Side-chain edits in a nanobody modelled against a bacterial HepT-like domain

Target, a bacterial HepT-like domain-containing protein: MRVLGSILHDFYTCIENIFRKIAINIDDELPSDPTWHSILLNRMSLNIANIRKNVINEDLKEILYDYLRFRHIFRNVYGFKLNWDKMGHLVKSIESTHKTTNKQITEFLEFLEKMQ

Starting nanobody (VHH): QVQLQESGGGLVQAGGSLRLSCAASGNNFSRYNFGWYRQAPGKERELVASIFVGDLTVYADSVKGRFTISRDNAKNTVYLQMNSLKPEDTAVYYCAANDRGIIPDNVLSPAGYAYWGQGTQVTVSS

The two are predicted to dock like this:
């Protein structure tokens, strides 16, 4: 239970760190709003005019919101109980989500290299 | 956007049960996360239970095993089944909602919800 929560937490954190580097190095901007985690994720699905194409598609963004939401619940569950039976879909889909995320990020980076 | 209306509150003896309903109007009910919060006189509004898209649920320790949150997407309604009620459950109960794509640092705080109902009074007599 605790181990699965930590794995899900770290999974999203690793992805988010990549998105942060894209925002800093390409977008030249990192969100500062209190909801910056969700703003950052949403930004990765957007075409930003004169800057870059989307990093991930809308379907992947929607999947990743579930992992992001879980991470923030997990960080704040002191004094609360989670229904662990409902976490099964996140655990079952983590490998396919990781594969899809790596594929889309890699395709984005390859596209940027071809523009040189 | 969504509008929320609570119902089902009232006066009940300790050990009794109540079922609160939160009727949601507006579009995209299935894309919202919902929560029940309560506020006793002189206290801050506190989380009772939340239900997130995908039916992940969170309960305050004080209500675990006694309260059950659920949603019916066909009826655009969220429920709070409250069993084994205690006098300390006396409060105004609020339904709250936010779009699944809005994720603040503390998703369990009232600040994590943009839409609120007017509240329904629950009074538990000893």
């Amino acid at each position: 239970m605790r181990v699965l929560g930590s794995i899900l937490h770290d999974f999203y954190t690793c992805i988010e760190n990549i998105f942060r580097k894209i925002a800093i190095n390409i977008d030249d901007e990192l969100p500062s709003d209190p909801t910056w985690h969700s703003i950052l994720l949403n930004r990765m699905s957007l075409n930003i005019a004169n800057i870059r194409k989307n990093v991930i598609n809308e379907d992947l963004k929607e999947i990743l919101y579930d992992y992001l939401r879980f991470r923030h619940i997990f960080r704040n569950v002191y004094g609360f109980k989670l229904n662990w039976d409902k976490m099964g879909h996140l655990v079952k889909s983590i490998e396919s989500t990781h594969k899809t995320t790596n594929k889309q990020i890699t395709e984005f980076l390859e596209f940027l290299e071809k523009m040189q | 956007q969504v509008q929320l209306q609570e119902s089902g509150g009232g006066l009940v003896q300790a050990g009794g049960s109540l079922r609160l309903s939160c009727a949601a109007s507006g579009n995209n009910f299935s894309r919202y996360n919902f929560g029940w919060y309560r506020q006793a006189p002189g206290k801050e509004r506190e989380l009772v239970a939340s239900i997130f898209v995908g039916d992940l649920t969170v309960y305050a320790d004080s209500v675990k095993g006694r309260f059950t949150i659920s949603r019916d997407n066909a009826k655009n309604t969220v429920y709070l089944q409250m069993n084994s009620l205690k006098p300390e459950d006396t409060a105004v109960y609020y339904c709250a909602a936010n779009d699944r794509g809005i994720i603040p640092d503390n998703v369990l705080s009232p600040a994590g919800y943009a839409y609120w109902g007017q509240g329904t009074q629950v009074t538990v007599s000893s």

The site comprised a helical surface of the target, including H37, S38 and much of E62–N76, and the stretch from G79 to H89. In the starting model, the binder's CDR3 lay against the helices, CDR2 and nearby framework met the region around target F80, and CDR1 reached target E62. Residues were numbered sequentially along each chain, without an antibody numbering scheme.

All structures were predicted, and every binding outcome was computed from them rather than measured. Each candidate was made from, and compared with, the best design so far, termed the baseline.

1. The first candidate carried G101→E and P104→F in CDR3. The prediction was reduced binding. Binder G101 had skimmed target S38, Y65 and R69, while P104 made a backbone hydrogen bond to target H72. No reliable complex emerged. Replacing a flexible glycine and a rigid proline together may have reshaped the loop, and the starting design was kept.

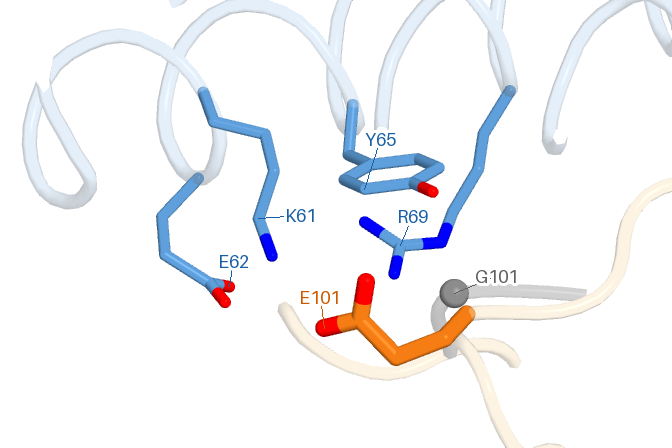
G101→E near target E62, Y65 and R69, with the old side chain gray, the new one orange and target residues blue. These views use one predicted model apiece and draw its polar contacts as dashes; the text follows the consensus of the predictions, so the two can differ.

2. For binding to the target, N33→D (CDR1), F52→Y and Y59→N (CDR2), and D105→E (CDR3) were together predicted to be highly beneficial. Binder N33 had only grazed target R69, whereas D33 packed against it and formed a salt bridge. E105 kept the aspartate's hydrogen bonds to target H37, H72 and N76 and, one methylene longer, added a salt bridge with target R75. Y52 still rested on target R69 and I73, and N59 kept the main-chain bond to target K81. The new charge pairs were a plausible cause, although neither was tested alone. All four edits entered the baseline.

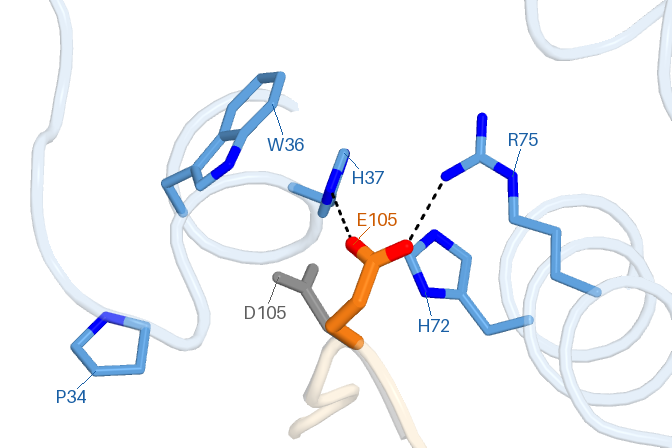
D105→E beside target H37, H72 and R75.

3. With V58→L and N59→Y in CDR2 and G101→F and V107→P in CDR3, the binder matched the baseline in predicted binding. Binder L58 packed on target I73 and L82 instead of F80, while positions 59 and 107 kept their partners. F101 exchanged a backbone hydrogen bond to target S38 for one to Y65 and lay against target E62 and Y65, but binder R31 lost its salt bridge with E62. Gains and losses may have cancelled, and no edit was retained.

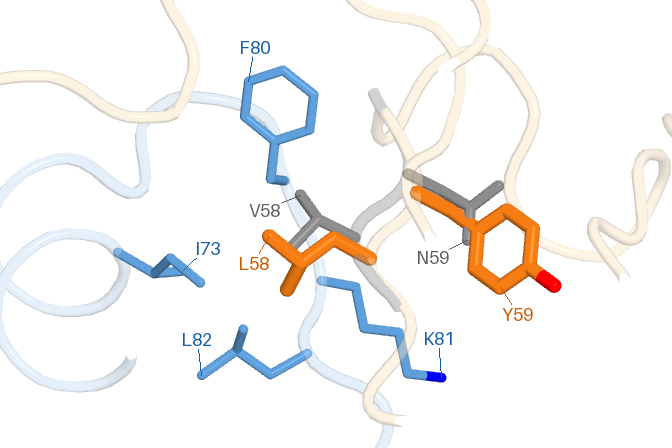
V58→L and N59→Y with target I73, F80, K81 and L82.

4. Against the target, the form bearing E105→D and L108→A in CDR3 was predicted to perform far worse than the baseline. It could not be placed with confidence. Shortening binder E105 probably put target R75 out of reach, and alanine offered little of the leucine's packing on target N76 and F80. Since the starting design had docked with D105, that reversion seemed an incomplete explanation. Both edits were dropped.

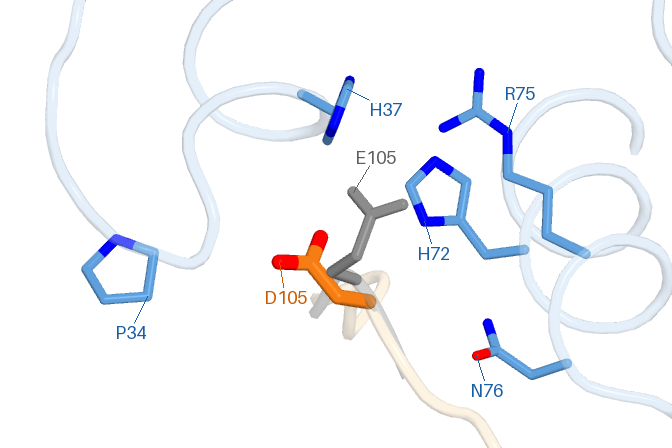
E105→D, laid onto the earlier design's pose, near target H37, H72, R75 and N76.

5. N59→Y in CDR2 was combined with G101→T and P104→S in CDR3. Relative to the baseline, predicted affinity was sharply lowered. The original binder residues had hydrogen-bonded through backbone atoms to target K81, S38 and H72, respectively, but the candidate's placement was uncertain. Y59 had been accommodated before, so suspicion fell on CDR3, where serine lacked the proline's restraint on the main chain. The baseline stood.

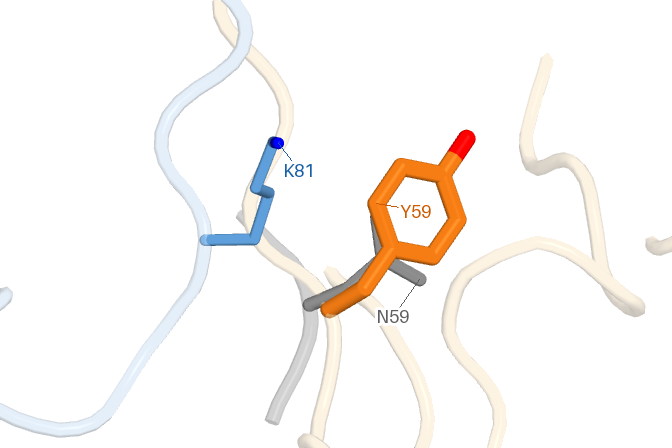
N59→Y next to target K81.

6. The next candidate carried G101→E and L108→G in CDR3. The prediction was greatly reduced binding, with no dependable docking. Binder G101 had hydrogen-bonded to target S38, and a glutamate there might have been repelled by nearby target E62. Glycine at 108 removed the side chain that had covered target N76 and F80. Either could have been responsible, and neither was kept.

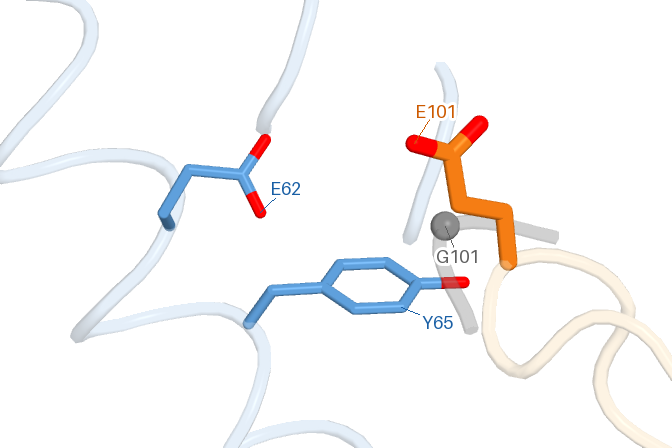
G101→E near target E62 and Y65.

7. For binding, Y52→W (CDR2) with I102→V (CDR3) was predicted to be strongly detrimental. Binder Y52 had rested on target R69 and I73, while I102 only brushed target T35 and S38. The model gave no trustworthy arrangement. A bulkier indole may have fitted poorly where phenylalanine and tyrosine had both sat, although the valine could not be excluded. The pair was discarded.

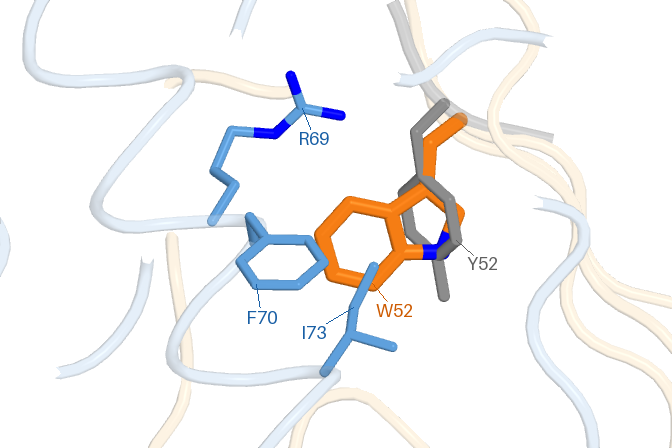
Y52→W with target R69, F70 and I73.

8. With G54→L and L56→V in CDR2, the binder fell far short of the baseline in predicted binding. Binder G54 had lain close to target K86, and L56 had lightly met a patch including target F70, I73 and M87. Such faint contacts did not explain why no credible complex formed, though the loop may have needed glycine's flexibility. The baseline was unchanged.

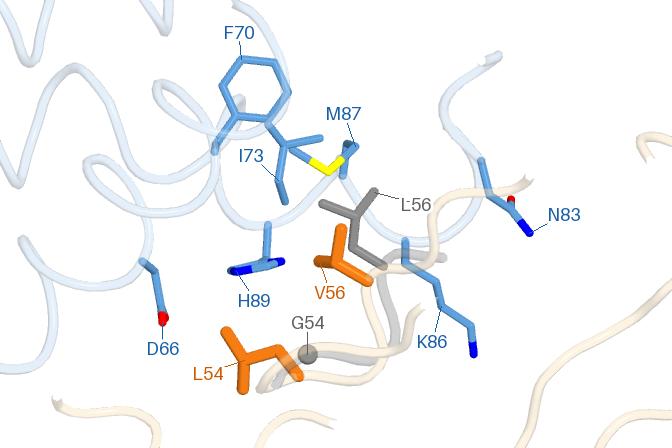
L56→V and G54→L near target F70, I73, K86, M87 and H89.

9. The form with R31→K (CDR1) and I102→T (CDR3) was predicted to perform much worse than the baseline. Its binding mode was unresolved. Lysine kept the charge of binder R31 but lacked the reach and guanidinium group that may have suited the salt bridge with target E62. Threonine made position 102 smaller and more polar at its slight contact with target T35 and S38. Neither edit was adopted.

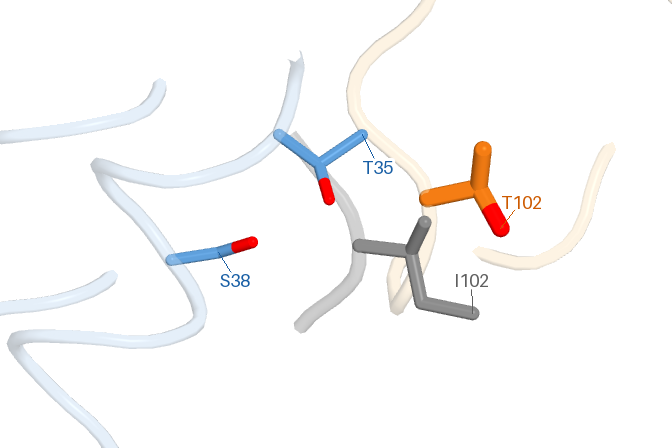
I102→T beside target T35 and S38.

10. V107→L and L108→I were introduced together in CDR3. Predicted affinity was lowered relative to the baseline. Binder L107 added target R69 to its packing on H72 and I73, and I108 stayed on target N76 and F80. Binder R100 also came to pack on R69, while D33 and Y52 ceased to. The larger residue at 107 may therefore have disturbed a favorable setting for this arginine. The edits were set aside.

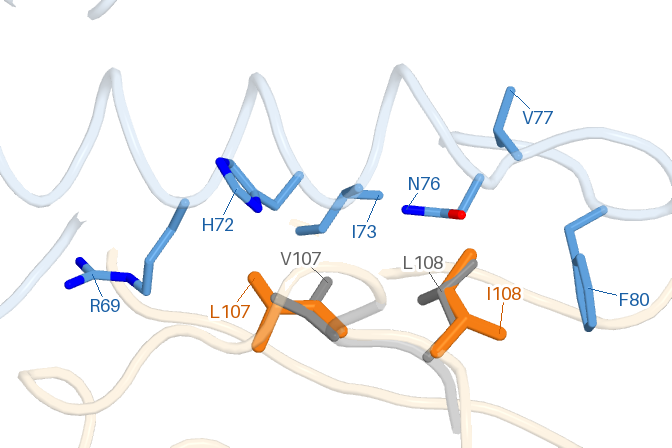
V107→L and L108→I against target R69, H72, I73, N76 and F80.

11. The next candidate carried T57→Q in CDR2 with G101→T and L108→F in CDR3. The prediction was enhanced binding. Binder Q57 kept the main-chain bond to target N83 but lost the threonine's additional hydrogen bond. T101 preserved the bond to target S38 and added packing on Y65, while F108 extended the leucine's contact with target N76 and F80 to I73. Broader nonpolar contact plausibly outweighed the losses, which included binder I103 packing on target S38. All three edits were carried forward, so T101 alone was unlikely to explain candidate 5.

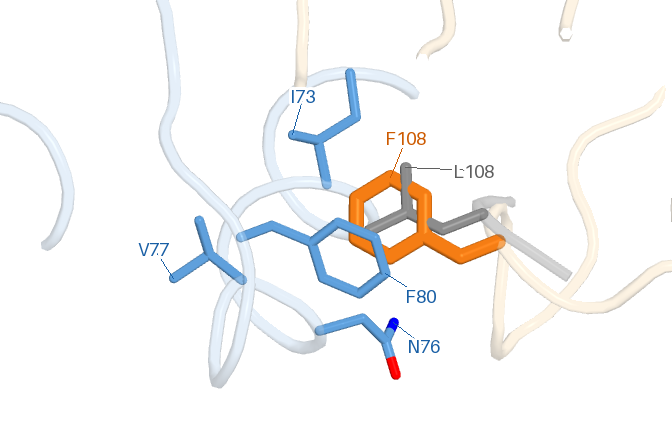
L108→F among target I73, N76, V77 and F80.

12. For binding, D55→G (CDR2) with G112→A (CDR3) was predicted to be beneficial. Binder position 55 largely gave up its packing on target K86, and position 112 made no steady target contact in either form. Nearby, binder G54 gained a backbone hydrogen bond to target H89 and L56 settled onto target R69 and F70, suggesting that glycine let CDR2 seat differently. CDR3 lost backbone bonds to target S38 and R69 and the salt bridge with R75, so contacts explained the gain only partly. Both edits joined the baseline.

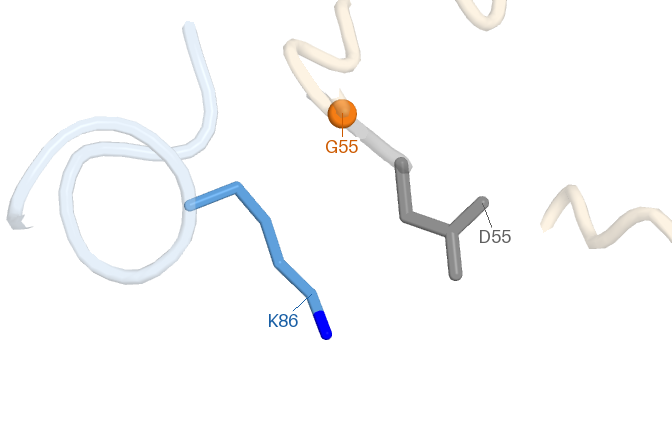
D55→G next to target K86.

13. With R31→L (CDR1), Y52→W (CDR2) and F108→E (CDR3), the binder was predicted to underperform the baseline by a wide margin. No convincing complex was found. Leucine could not replace the salt bridge from binder R31 to target E62, tryptophan again enlarged the residue facing target R69 and I73, and glutamate brought charge to a ring that had packed on target N76 and F80. Any of these might have contributed, and all were rejected.

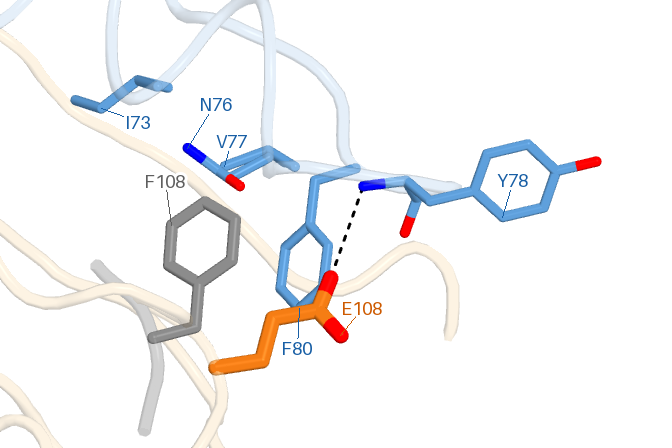
F108→E near target I73, N76, V77 and F80.

14. The form with V58→P (CDR2) and V107→P (CDR3) was predicted to perform better than the baseline. Binder P58 only grazed target I73, F80 and L82, on which valine had packed, whereas P107 added target I73 to its contacts with H72 and N76. Binder E105 regained its salt bridge with target R75 and F108 again packed on I73, though Q57 lost its main-chain bond to target N83. Proline may have stiffened the loops favorably, but P107 had also appeared in the neutral candidate 3, so its own contribution was uncertain. Both prolines were retained.

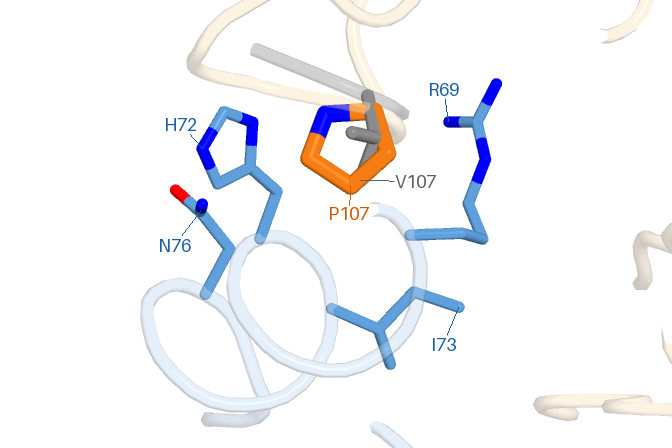
V107→P with target R69, H72, I73 and N76.

15. R100→D, I103→Q and E105→S were combined in CDR3. Predicted affinity was greatly lowered, and the binder had no well-defined position on the target. Binder R100 had paired with target E62 and D66, which would be expected to repel aspartate. Glutamine made I103 polar where it had packed on target S38, Y65, L68, R69 and H72, and serine removed the charge facing target R75. The effects could not be separated, and the baseline was kept.

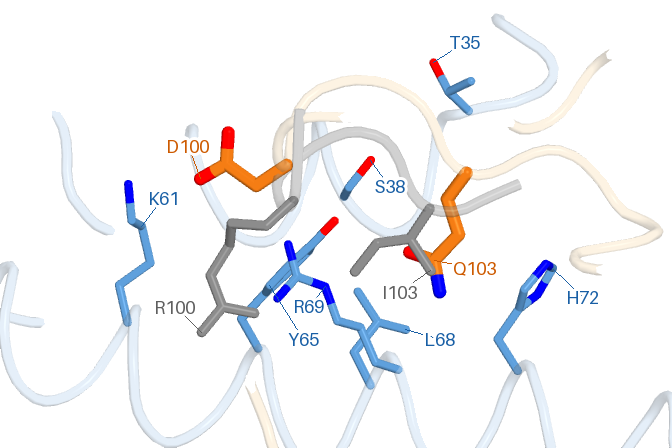
I103→Q and R100→D near target S38, Y65, L68, R69 and H72.

16. The next candidate carried N59→R in CDR2 with T101→P, I102→W and F108→Y in CDR3. The prediction was markedly reduced binding, without a reliable docked structure. Binder N59, T101 and I102 had made backbone hydrogen bonds to target K81, S38 and R69, respectively. Arginine placed like charge near K81, proline removed a backbone amide hydrogen, tryptophan added bulk, and tyrosine brought a hydroxyl to the packing against target I73 and F80. No single cause could be assigned, and none was kept.

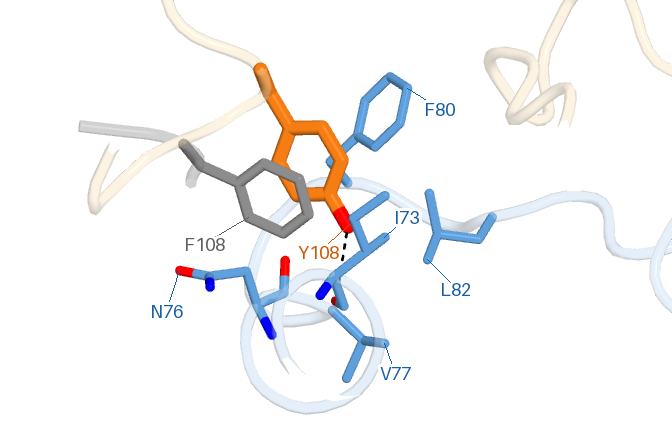
F108→Y among target I73, N76, F80 and L82.

17. For binding, G55→E with P58→Y in CDR2 was predicted to be highly detrimental. Binder G55 had made only glancing contact with target K86, as had P58 with target I73, F80, K81 and L82. The candidate could not be docked convincingly. Tyrosine may have crowded a space that had accepted valine, leucine and proline, or glutamate may have restricted the loop. The baseline remained.

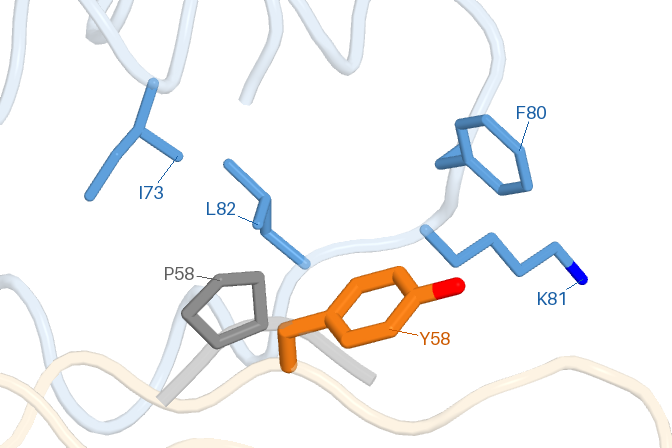
P58→Y near target I73, F80, K81 and L82.

18. With T101→F and E105→Q in CDR3, the binder was predicted to underperform the baseline substantially. Binder Q105 kept the backbone bond to target N76 but lost the salt bridge with R75 and the contacts with H37. F101 kept its contacts with target S38 and Y65 and also packed on E62, while binder R31 lost its salt bridge there, as in candidate 3. Binder G54 also lost its bond to target H89. New backbone bonds to target N83 and R69 apparently did not compensate, and both edits were dropped.

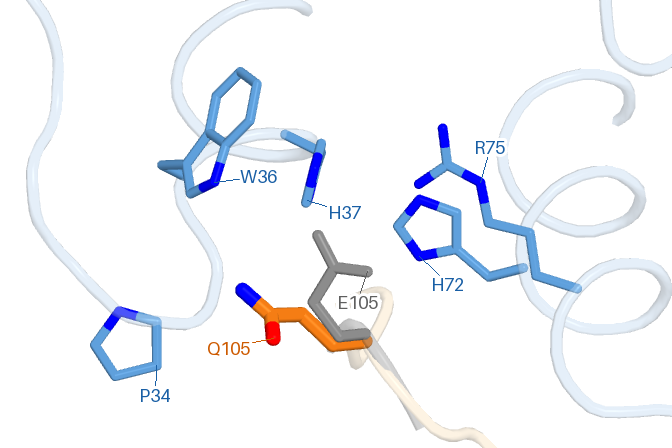
E105→Q beside target H37, H72 and R75.

Candidate 14 was the best design overall, with a confidently modelled interface and far better predicted binding than the start. It carried N33→D, F52→Y, D55→G, T57→Q, V58→P, Y59→N, G101→T, D105→E, V107→P, L108→F and G112→A.

Final sequence: QVQLQESGGGLVQAGGSLRLSCAASGNNFSRYDFGWYRQAPGKERELVASIYVGGLQPNADSVKGRFTISRDNAKNTVYLQMNSLKPEDTAVYYCAANDRTIIPENPFSPAAYAYWGQGTQVTVSS

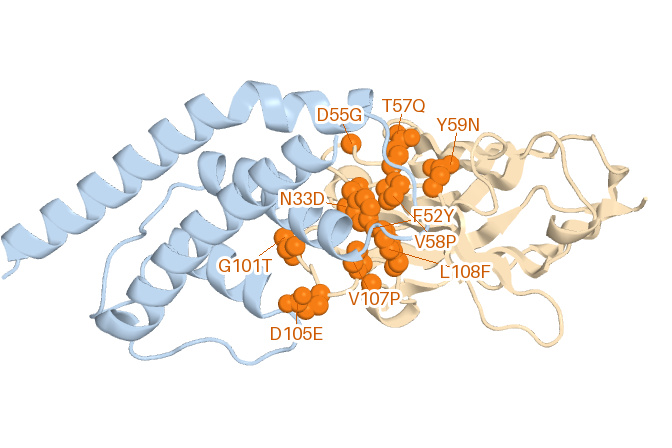
The final complex, with the target pale blue, the binder pale orange and side chains differing from the start shown as orange spheres.

Because edits were always made in groups, the preferences of single positions remained inferences. The predictions favored complementary charges along the target helices: binder R31 and R100 facing target E62 and D66, D33 facing target R69, and E105 reaching target H37 and R75. They also favored nonpolar packing, with binder I103 on target Y65, L68 and H72, Y52 on target R69 and I73, L56 on target F70, I73 and M87, and P107 and F108 around target I73 and N76. Target F80 was covered by binder F108 and framework L47 and A60, with main-chain bonds from binder N59 and D61 to target K81 and G79 alongside. Glycine at binder positions 54 and 55, proline at 58 and 104, threonine at 101 and isoleucine at 102 completed the favored loops.

The predictions disfavored candidates that replaced binder R31, R100, I102, I103, P104 or E105, put tryptophan at 52, or gave position 108 a small or polar side chain. At 101, they argued against glutamate and gave no support to phenylalanine, which on both occasions coincided with loss of the salt bridge between binder R31 and target E62.